# An antibody Fv against the small subunit of nitrite reductase

The target is the small subunit of nitrite reductase (NAD(P)H) from Micrococcales, or possibly one domain of it.

Target sequence: MSATWIPVCTMADLEVERGRAALIEGEQLALFLLSDGSVRAVSNLDPYSGAHVLSRGIVGSRTLVDGTEAPTISSPLHKQAWDLRTGVVLETQGKDDRSIPVFPVGVDGDRILIRWKETS

Starting Fv: VH: EVQLVQSGAEVKKPGESLKISCKGSGYISSVDTFGWVRQMPGKGLEWMGLIYFTDGETEYSPSFQGQVTISADKSITTAYLQWSSLKASDTAMYYCARMGPILDEFDLSWGQGTLVTVSS VL: DIVMTQTPLSSPVTLGQPASISCRSSQSLLDVFGKTKLSWLQQRPGQPPRLLIYEASNRASGVPDRFSGSGAGTDFTLKISRVEAEDVGVYYCMQNRDLPITFGGGTKVEIK

Predicted structure:
């Protein structure tokens, strides 16, 4: 399926390191404005708790094993943490690995857009 | 108003390499996609592939996968189409096209075309 | 790949008379947002293609109202209510519901 870009908010609707929820086709997303000015979008679903809460979590960073820095989101409920760029879980709090979906983000003027591709 | 200006006509020999360009001017959104379309003499339109300016991801028609390389330099709003070794059957008009795939805001713009002639 | 079948291949028309062009897709062009991803393009002699109609029935900016598009699902029609000399060229349907993007074979409109 060819991709469609969905406007979800404006840059002014976001605060640095504070999440914002958005809903597209039944999927609840969490959007994050980072200190470098980039915007990341992941599923709002915490796969460990089953609650849509990641937009209320804490933005941070972590140095990966390859030495690069990753921006992270920590669940407000159970402190698992994910790489905001890839959705890969970085901290499981002793549980199995559960990664989260990520969504490409674009900017058009002041608008924040999500690239949506149907999966079949 | 967006305008797409393609590089000039090319006369080449089989086996030579070639890179043609398509420069956008006016407002170009970071979410725009740039595609390439081939039109062989007296024939219809064939989609070759596209590139997303947001992340440089490409999508190729199966007929062109491995035959050409699509790339971009978004700092100058330019897309490229490239052959490593031209064949006489590559003689055609090549159009670039810009698609604005935002929901409810579809647009499609075309460059003037680049005629590529490959003959010994 | 979605196959686009376009008829007729050639449509010679008397000036001022209507023309009708048909396009059939091998599968539905309706997406999950309720948009029909079917466009009509015009290519005048020696010129690049030009968008006429998008989403089956919406005229692009600057396109005269004598051009209209209709259809849903897999069957689509472009109509020119009164053909003018400037309408000579080749018309293509295009789908962008799925990749690869595919085109109909084209319909040549010419004045007889």
């Amino acid at each position: 399926m060819s991709a469609t870009w969905i406007p979800v908010c404006t840059m002014a609707d976001l605060e640095v390191e504070r999440g914002r929820a958005a809903l597209i086709e039944g999927e609840q997303l969490a959007l994050f404005l980072l200190s470098d000015g980039s915007v990341r979008a992941v599923s709002n679903l915490d796969p460990y708790s089953g609650a849509h809460v990641l937009s209320r979590g804490i933005v941070g960073s972590r140095t990966l094993v390859d030495g690069t820095e990753a921006p992270t989101i920590s669940s407000p409920l159970h402190k698992q943490a994910w790489d905001l760029r890839t959705g890969v879980v970085l901290e499981t709090q002793g549980k199995d690995d559960r990664s989260i979906p990520v969504f490409p983000v674009g900017v058009d003027g002041d608008r924040i857009l999500i690239r949506w591709k149907e999966t079949s | 108003e967006v305008q797409l200006v393609q590089s000039g006509a090319e006369v080449k020999k089989p086996g030579e390499s070639l890179k043609i360009s398509c420069k956008g001017s006016g407002y170009i959104s970071s979410v725009d996609t740039f595609g390439w379309v081939r039109q062989m003499p007296g024939k219809g339109l064939e989609w070759m592939g596209l590139i997303y300016f947001t992340d440089g991801e490409t999508e190729y028609s199966p007929s062109f996968q491995g035959q050409v390389t699509i790339s971009a330099d978004k700092s100058i709003t330019t897309a490229y189409l490239q052959w490593s070794s031209l064949k006489a059957s590559d003689t055609a008009m090549y159009y670039c096209a810009r698609m604005g795939p935002i929901l409810d805001e579809f647009d499609l713009s075309w460059g003037q075309g680049t005629l590529v002639t490959v003959s010994s | 790949d979605i196959v686009m079948t376009q008829t007729p291949l050639s449509s010679p028309v008397t000036l001022g008379q209507p023309a009708s062009i048909s396009c059939r897709s091998s599968q539905s062009l309706l997406d999950v947002f309720g948009k029909t991803k079917l466009s009509w393009l015009q290519q005048r002699p020696g010129q690049p293609p030009r968008l006429l109609i998008y989403e089956a029935s919406n005229r692009a900016s600057g396109v005269p109202d004598r051009f209209s598009g209709s259809g849903a699902g897999t069957d689509f029609t472009l109509k020119i209510s009164r053909v003018e000399a400037e309408d000579v060229g080749v018309y293509y349907c295009m789908q962008n519901r799925d990749l690869p993007i595919t085109f109909g074979g084209g319909t040549k409109v010419e004045i007889k």

Residues are numbered sequentially along each chain. All structures and binding outcomes described here come from computational prediction, not from experiment.

The starting design lies across several target strands and their neighbouring loops. In CDR-H3, heavy-chain Pro101 and Leu103 form backbone hydrogen bonds with target Trp5, while Ile102 rests against target Pro7, Asp108 and Leu113. Light-chain Phe33 covers target Thr4, Ile6, Glu25 and Trp116. Salt bridges surround this centre: heavy-chain acids meet target Arg111, Arg115 and Lys117, and light-chain Arg97 meets target Glu118.

Each design is compared with the parent sequence, meaning the best one up to that point.

## 1. Heavy-chain S29G + P101N

Ser29 in CDR-H1 hydrogen-bonds to target Asp108, and the Pro101 ring lies against target Trp5. The combined change is predicted to help binding greatly, and it is carried forward.

Gly29 makes no lasting contact. Asn101 keeps the backbone bond to Trp5 and adds a hydrogen bond to the target backbone at Ala3. Elsewhere, heavy-chain Thr54 gains a bond to target Arg115, and light-chain Phe33 reaches target Ile24. Better hydrogen bonding along the target's N-terminal segment may explain the gain, although neither change is tested alone.

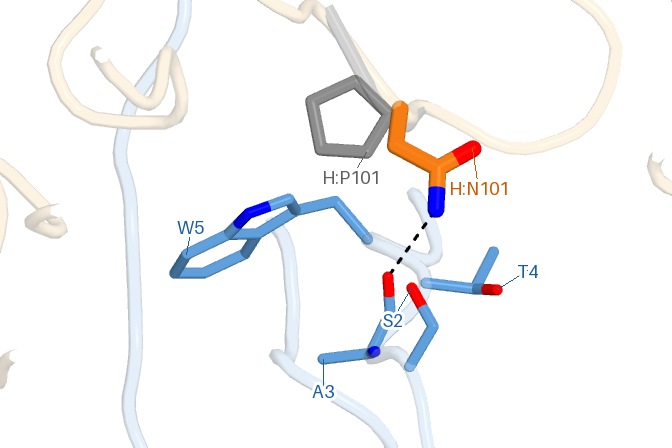
Heavy-chain P101N beside target Ser2, Ala3, Thr4 and Trp5, with the old side chain gray, the new one orange and target residues blue. Throughout, dashed lines are the polar contacts of just the one model drawn; the discussion ignores those that don't recur across predictions.

## 2. Heavy-chain Y52D + light-chain L99Y

Tyr52 in CDR-H2 leans on target Arg115, while Leu99 in CDR-L3 grazes target Met1 and Ser2. The variant's predicted affinity comes out far behind that of the parent sequence, and both changes are dropped.

No reliable binding arrangement emerges, so contacts cannot explain the loss. Removing the ring beside Arg115 and crowding the target's N-terminus are both possible causes.

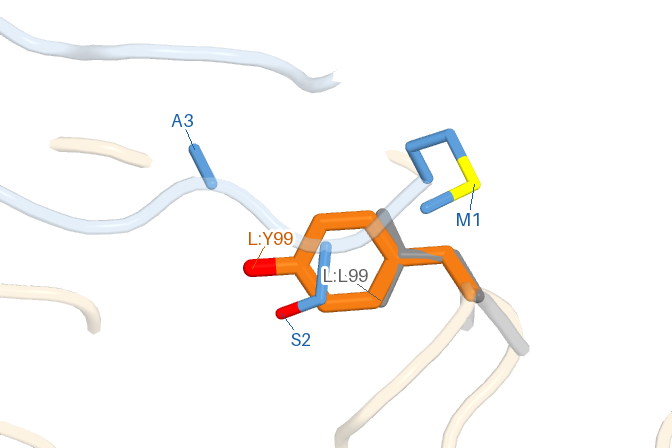
Light-chain L99Y, laid onto the parent's pose near target Met1, Ser2 and Ala3.

## 3. Heavy-chain D107R + light-chain D98R

Heavy-chain Asp107 has no regular target partner, and light-chain Asp98 only brushes target Met1 and Ser2. The computed effect on binding is a large reduction, so the parent sequence stands.

The variant cannot be placed on the target with confidence. Reversing both charges may suit this site's basic residues poorly, or may disturb the binder's own loops.

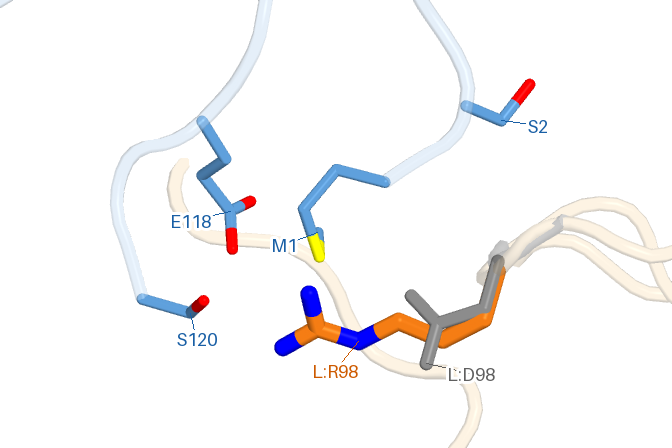
Light-chain D98R, laid onto the parent's pose near target Met1, Ser2, Glu118 and Ser120.

## 4. Light-chain D31N + L99D

Asp31 in CDR-L1 lightly touches target Thr4 and Glu118, as Leu99 does target Met1 and Ser2. Introducing this pair is expected to raise binding, and the variant becomes the parent sequence.

Asn31 remains peripheral. Asp99 rests against Met1, hydrogen-bonds to the backbone of Met1 and Ser2, and forms a salt bridge with target Lys117, while light-chain Arg97 releases Met1 and Ser2. A carboxylate probably suits this polar spot better than leucine, though removing the charge near Glu118 may also contribute.

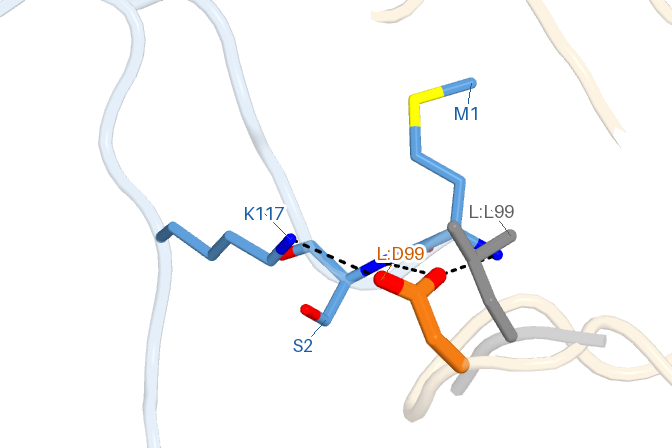
Light-chain L99D with target Met1, Ser2 and Lys117.

## 5. Light-chain N96S

Asn96 in CDR-L3 is just within reach of target Met1 and Ser2. The N96S change is predicted to be neutral for binding and is not kept. Serine makes the same faint contact, suggesting that either small polar residue serves.

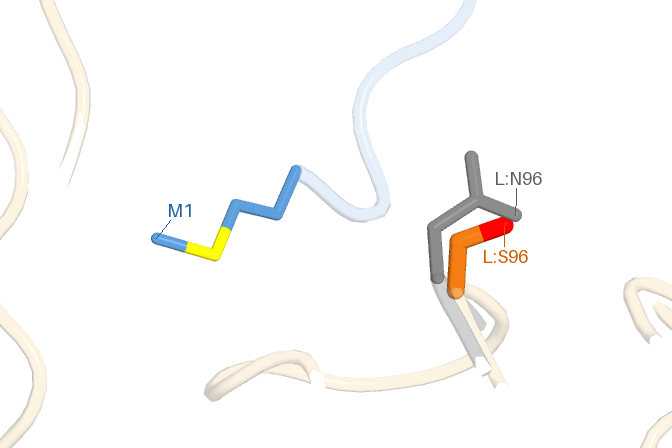
Light-chain N96S near target Met1.

## 6. Heavy-chain G100K

Gly100 in CDR-H3 has no persistent contact with the target. The modelled affinity of the G100K variant comes out ahead of the parent's, and the change is carried forward.

Lys100 forms a salt bridge with target Asp108. Nearby, heavy-chain Tyr27 settles against Asp108 and bonds to the target backbone at Gly109, while heavy-chain Asp104 pairs with target Arg111. The lysine probably helps by giving Asp108 a countercharge and steadying the contacts around it.

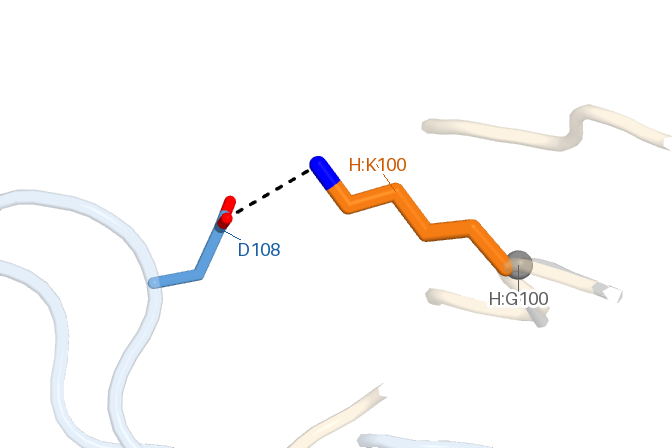
Heavy-chain G100K with target Asp108.

## 7. Heavy-chain L103V + light-chain N31Y

Leu103 pairs its backbone with target Trp5 and lays its side chain on target Ile6. Asn31 skims target Thr4 and Glu118. Introducing both changes is predicted to lower binding, and neither is kept.

Val103 preserves leucine's contacts, and both Tyr31 and heavy-chain Asn101 engage Thr4. However, light-chain Val32 loses its backbone bond to Glu118, and heavy-chain Tyr27 loses its packing against target Asp108 and its bond to Gly109. These losses may outweigh the gains, but cannot be assigned to either change.

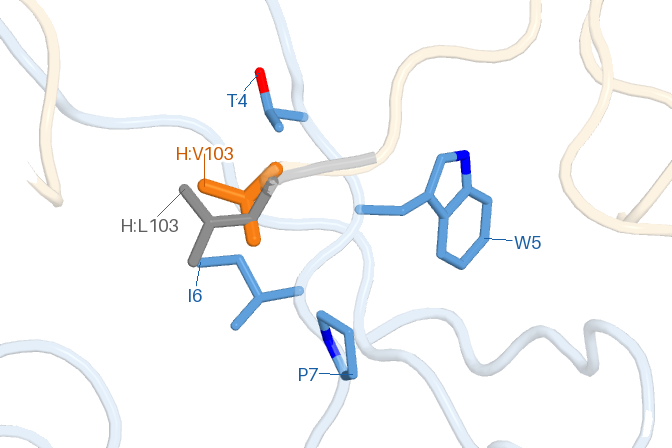
Heavy-chain L103V beside target Thr4, Trp5, Ile6 and Pro7.

## 8. Light-chain D98Y

Asp98 makes only glancing contact with target Met1 and Ser2. The computed effect of D98Y on binding is neutral, so aspartate stays. The new ring lies against Met1, but packing on a probably mobile chain end may be worth little.

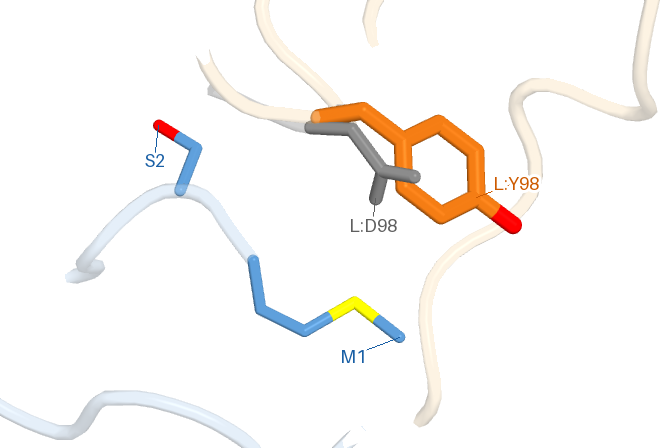
Light-chain D98Y with target Met1 and Ser2.

## 9. Heavy-chain T54N

Thr54 in CDR-H2 touches target Trp5 and hydrogen-bonds to target Arg115. Introducing T54N is expected to leave binding intact, and the parent sequence is retained. Asparagine reproduces both interactions, which likely accounts for the tie.

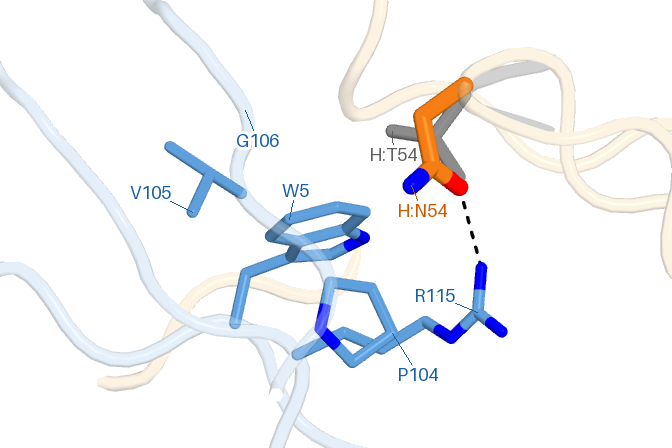
Heavy-chain T54N among target Trp5, Pro104, Val105, Gly106 and Arg115.

## 10. Heavy-chain L103I

Leu103 holds target Trp5 through its backbone and Ile6 through its side chain. The L103I change is modelled as neutral for binding and is not adopted. Isoleucine keeps these contacts and also reaches target Pro7, so a differently branched hydrocarbon of the same size appears to fit equally well.

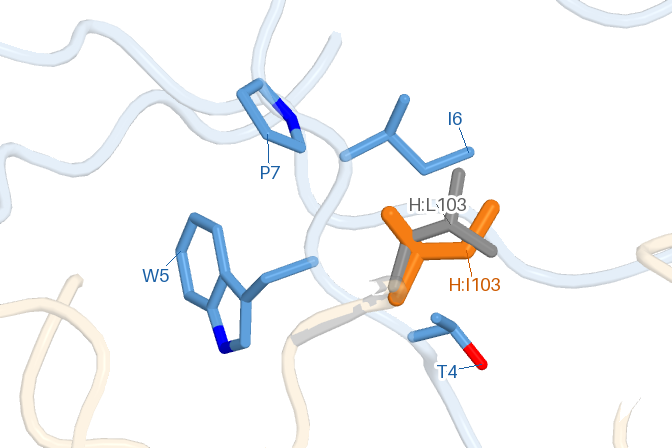
Heavy-chain L103I beside target Thr4, Trp5, Ile6 and Pro7.

## 11. Light-chain V32L + D98M

Val32 in CDR-L1 sits against target Glu25 and Glu118, bonding to the latter through its backbone. Asp98 grazes target Met1 and Ser2. The variant's predicted affinity comes out even with that of the parent sequence, which stays.

Leu32 repeats valine's contacts, as is reasonable where the hydrogen bond needs no side chain. Met98 rests on Met1 with no evident benefit, much like tyrosine.

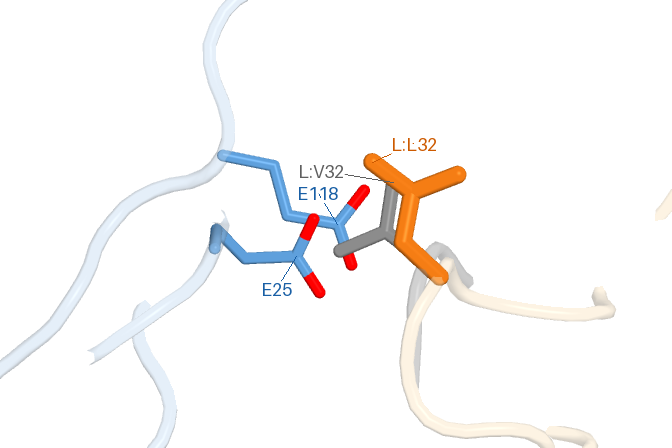
Light-chain V32L with target Glu25 and Glu118.

## 12. Heavy-chain T54N + light-chain D98E

Thr54 contacts target Trp5 and Arg115, while Asp98 lies at the fringe of target Met1 and Ser2. The modelled effect on binding is neutral, and the parent sequence is unchanged. Asn54 again takes over threonine's role and Glu98 remains marginal, so the interface chemistry seems largely conserved.

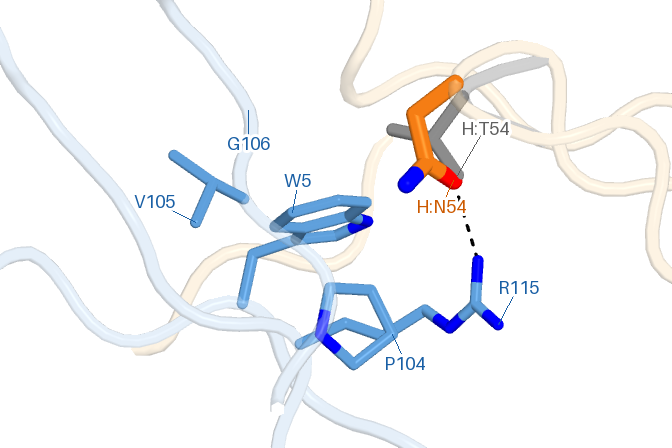
Heavy-chain T54N near target Trp5, Gly106 and Arg115.

## 13. Heavy-chain E59W + light-chain D99W

Glu59 in CDR-H2 forms a salt bridge with target Lys117. In the current parent, Asp99 simply lies against target Met1. Introducing the tryptophans is predicted to lower binding sharply, and they are discarded.

No dependable complex results. Plausibly, the large rings crowd this corner while removing the negative charge that complements Lys117, but their separate effects are unknown.

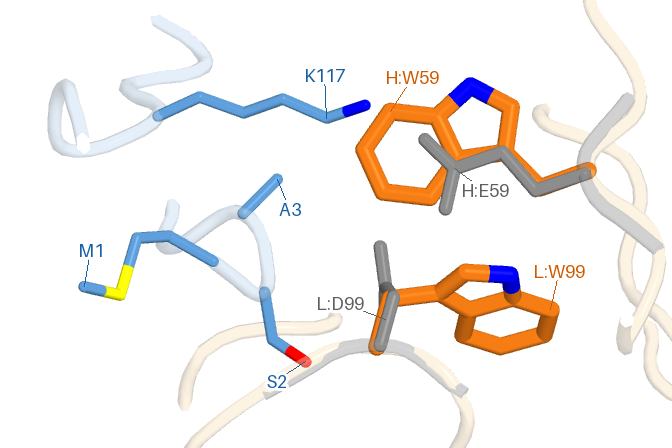
Light-chain D99W and heavy-chain E59W, laid onto the parent's pose near target Met1, Ser2, Ala3 and Lys117.

## 14. Heavy-chain T54V + I102V

Thr54 meets target Trp5 and Arg115, and Ile102 nestles among target Trp5, Pro7, Asp108 and Leu113. The paired change is predicted to be neutral for binding and is not carried forward.

Val54 still touches Trp5 but cannot make the side-chain bond to Arg115. Val102 gives up only Asp108. The nonpolar packing survives, and the lost contacts appear dispensable.

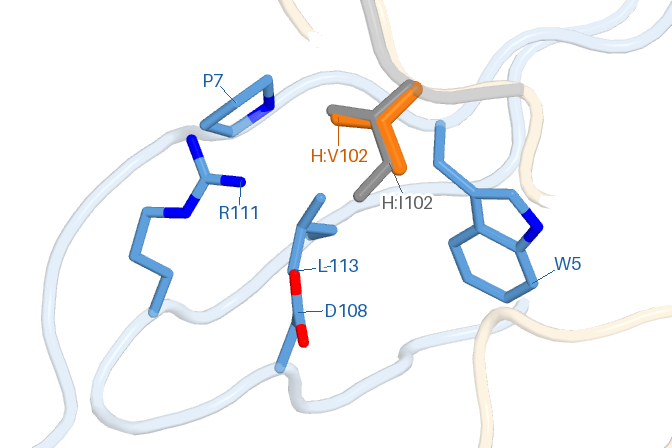
Heavy-chain I102V among target Trp5, Pro7, Asp108, Arg111 and Leu113.

## 15. Heavy-chain D55E + I102E

Asp55 in CDR-H2 pairs with target Arg115, while Ile102 covers target Trp5, Pro7, Asp108 and Leu113. Set against the parent sequence, the variant's computed affinity comes out even, so the parent remains.

Glu55 disengages, and heavy-chain Thr54 and Tyr27 lose contacts as well. Glu102 still touches Leu113 and gains a salt bridge with target Arg111, though it sits close to the like-charged Asp108. Heavy-chain Ser30 adds a backbone bond to Asp108. The tie probably reflects gains and losses cancelling.

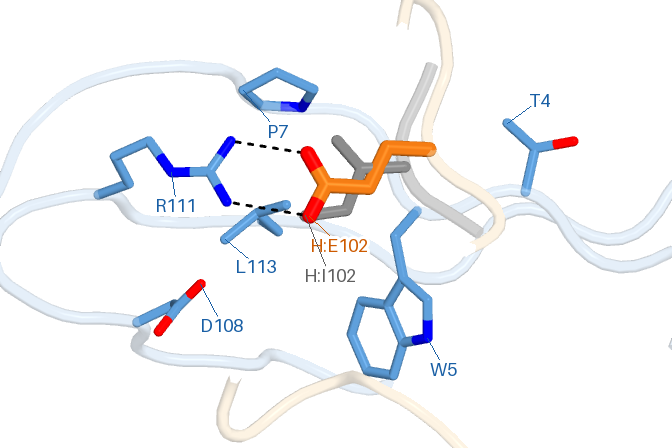
Heavy-chain I102E among target Trp5, Pro7, Asp108, Arg111 and Leu113.

## 16. Heavy-chain E59M + I102R

Glu59 pairs with target Lys117, and Ile102 occupies the patch around target Pro7 and Leu113. The predicted effect on binding is a large reduction, and both changes are rejected.

The Fv adopts a different pose. Met59 touches target Asp96, while Arg102 lies against target Lys95 and Asp96 and pairs its backbone with Gly94. Losing the Lys117 salt bridge, placing a positive charge near target Arg111, or both may disfavour the original site.

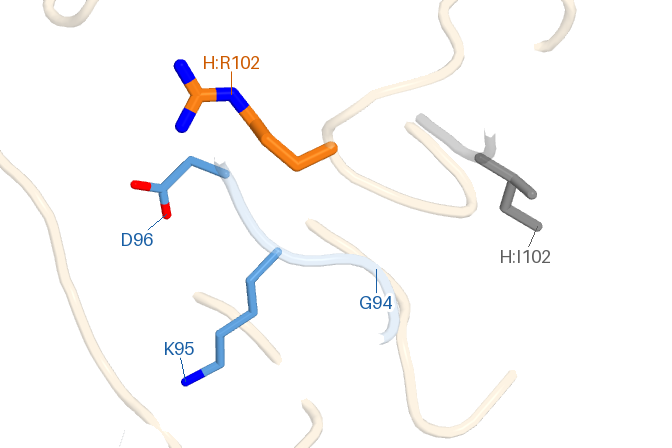
Heavy-chain I102R near target Gly94, Lys95 and Asp96, with the parent binder laid onto the new pose.

## The best design and what the target wants

Design 6 is the best overall, with a confidently modelled interface and predicted binding far above the start. It carries heavy-chain S29G + G100K + P101N and light-chain D31N + L99D.

Final Fv: VH: EVQLVQSGAEVKKPGESLKISCKGSGYIGSVDTFGWVRQMPGKGLEWMGLIYFTDGETEYSPSFQGQVTISADKSITTAYLQWSSLKASDTAMYYCARMKNILDEFDLSWGQGTLVTVSS VL: DIVMTQTPLSSPVTLGQPASISCRSSQSLLNVFGKTKLSWLQQRPGQPPRLLIYEASNRASGVPDRFSGSGAGTDFTLKISRVEAEDVGVYYCMQNRDDPITFGGGTKVEIK

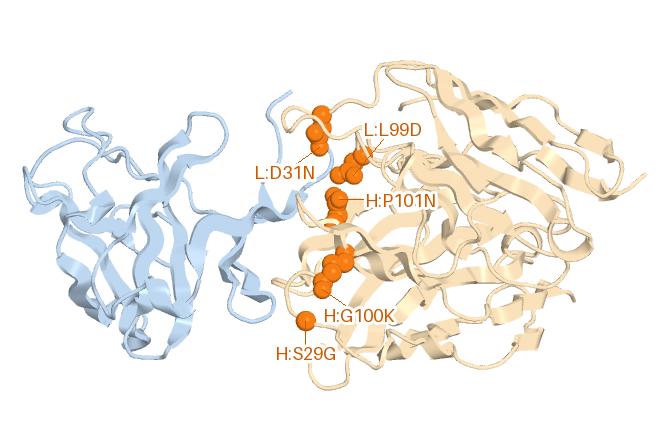
The final complex, with the target pale blue, the binder pale orange and side chains that differ from the start as orange spheres.

The predictions favour a CDR-H3 whose backbone pairs with target Trp5 at heavy-chain positions 101 and 103, with asparagine at 101 and leucine or isoleucine at 103. Isoleucine at 102 covers target Pro7 and Leu113, though valine and even glutamate are tolerated in the combinations tried. Light-chain Phe33, never varied, supplies aromatic packing around target Ile6 and Trp116.

Around this centre, the predictions favour complementary charge. Heavy-chain Lys100 opposite target Asp108 is the only gain traced to a single change. Heavy-chain acids face target Arg115 from positions 55 and 57, Lys117 from 59, and Arg111 from 104 and 105. Light-chain Arg97 meets target Glu118, and a small acid at light-chain 99 suits the target's N-terminus.

Heavy-chain 54 and light-chain 32 and 96 accept similar side chains without predicted gain, and extra packing from light-chain 98 adds little. The combinations to avoid remove heavy-chain Tyr52 or Glu59, put a large ring at light-chain 99, or place arginine at heavy-chain 102, heavy-chain 107 or light-chain 98. Heavy-chain L103V + light-chain N31Y carries a smaller predicted cost. All these warnings come from paired changes, so the share of each residue remains uncertain.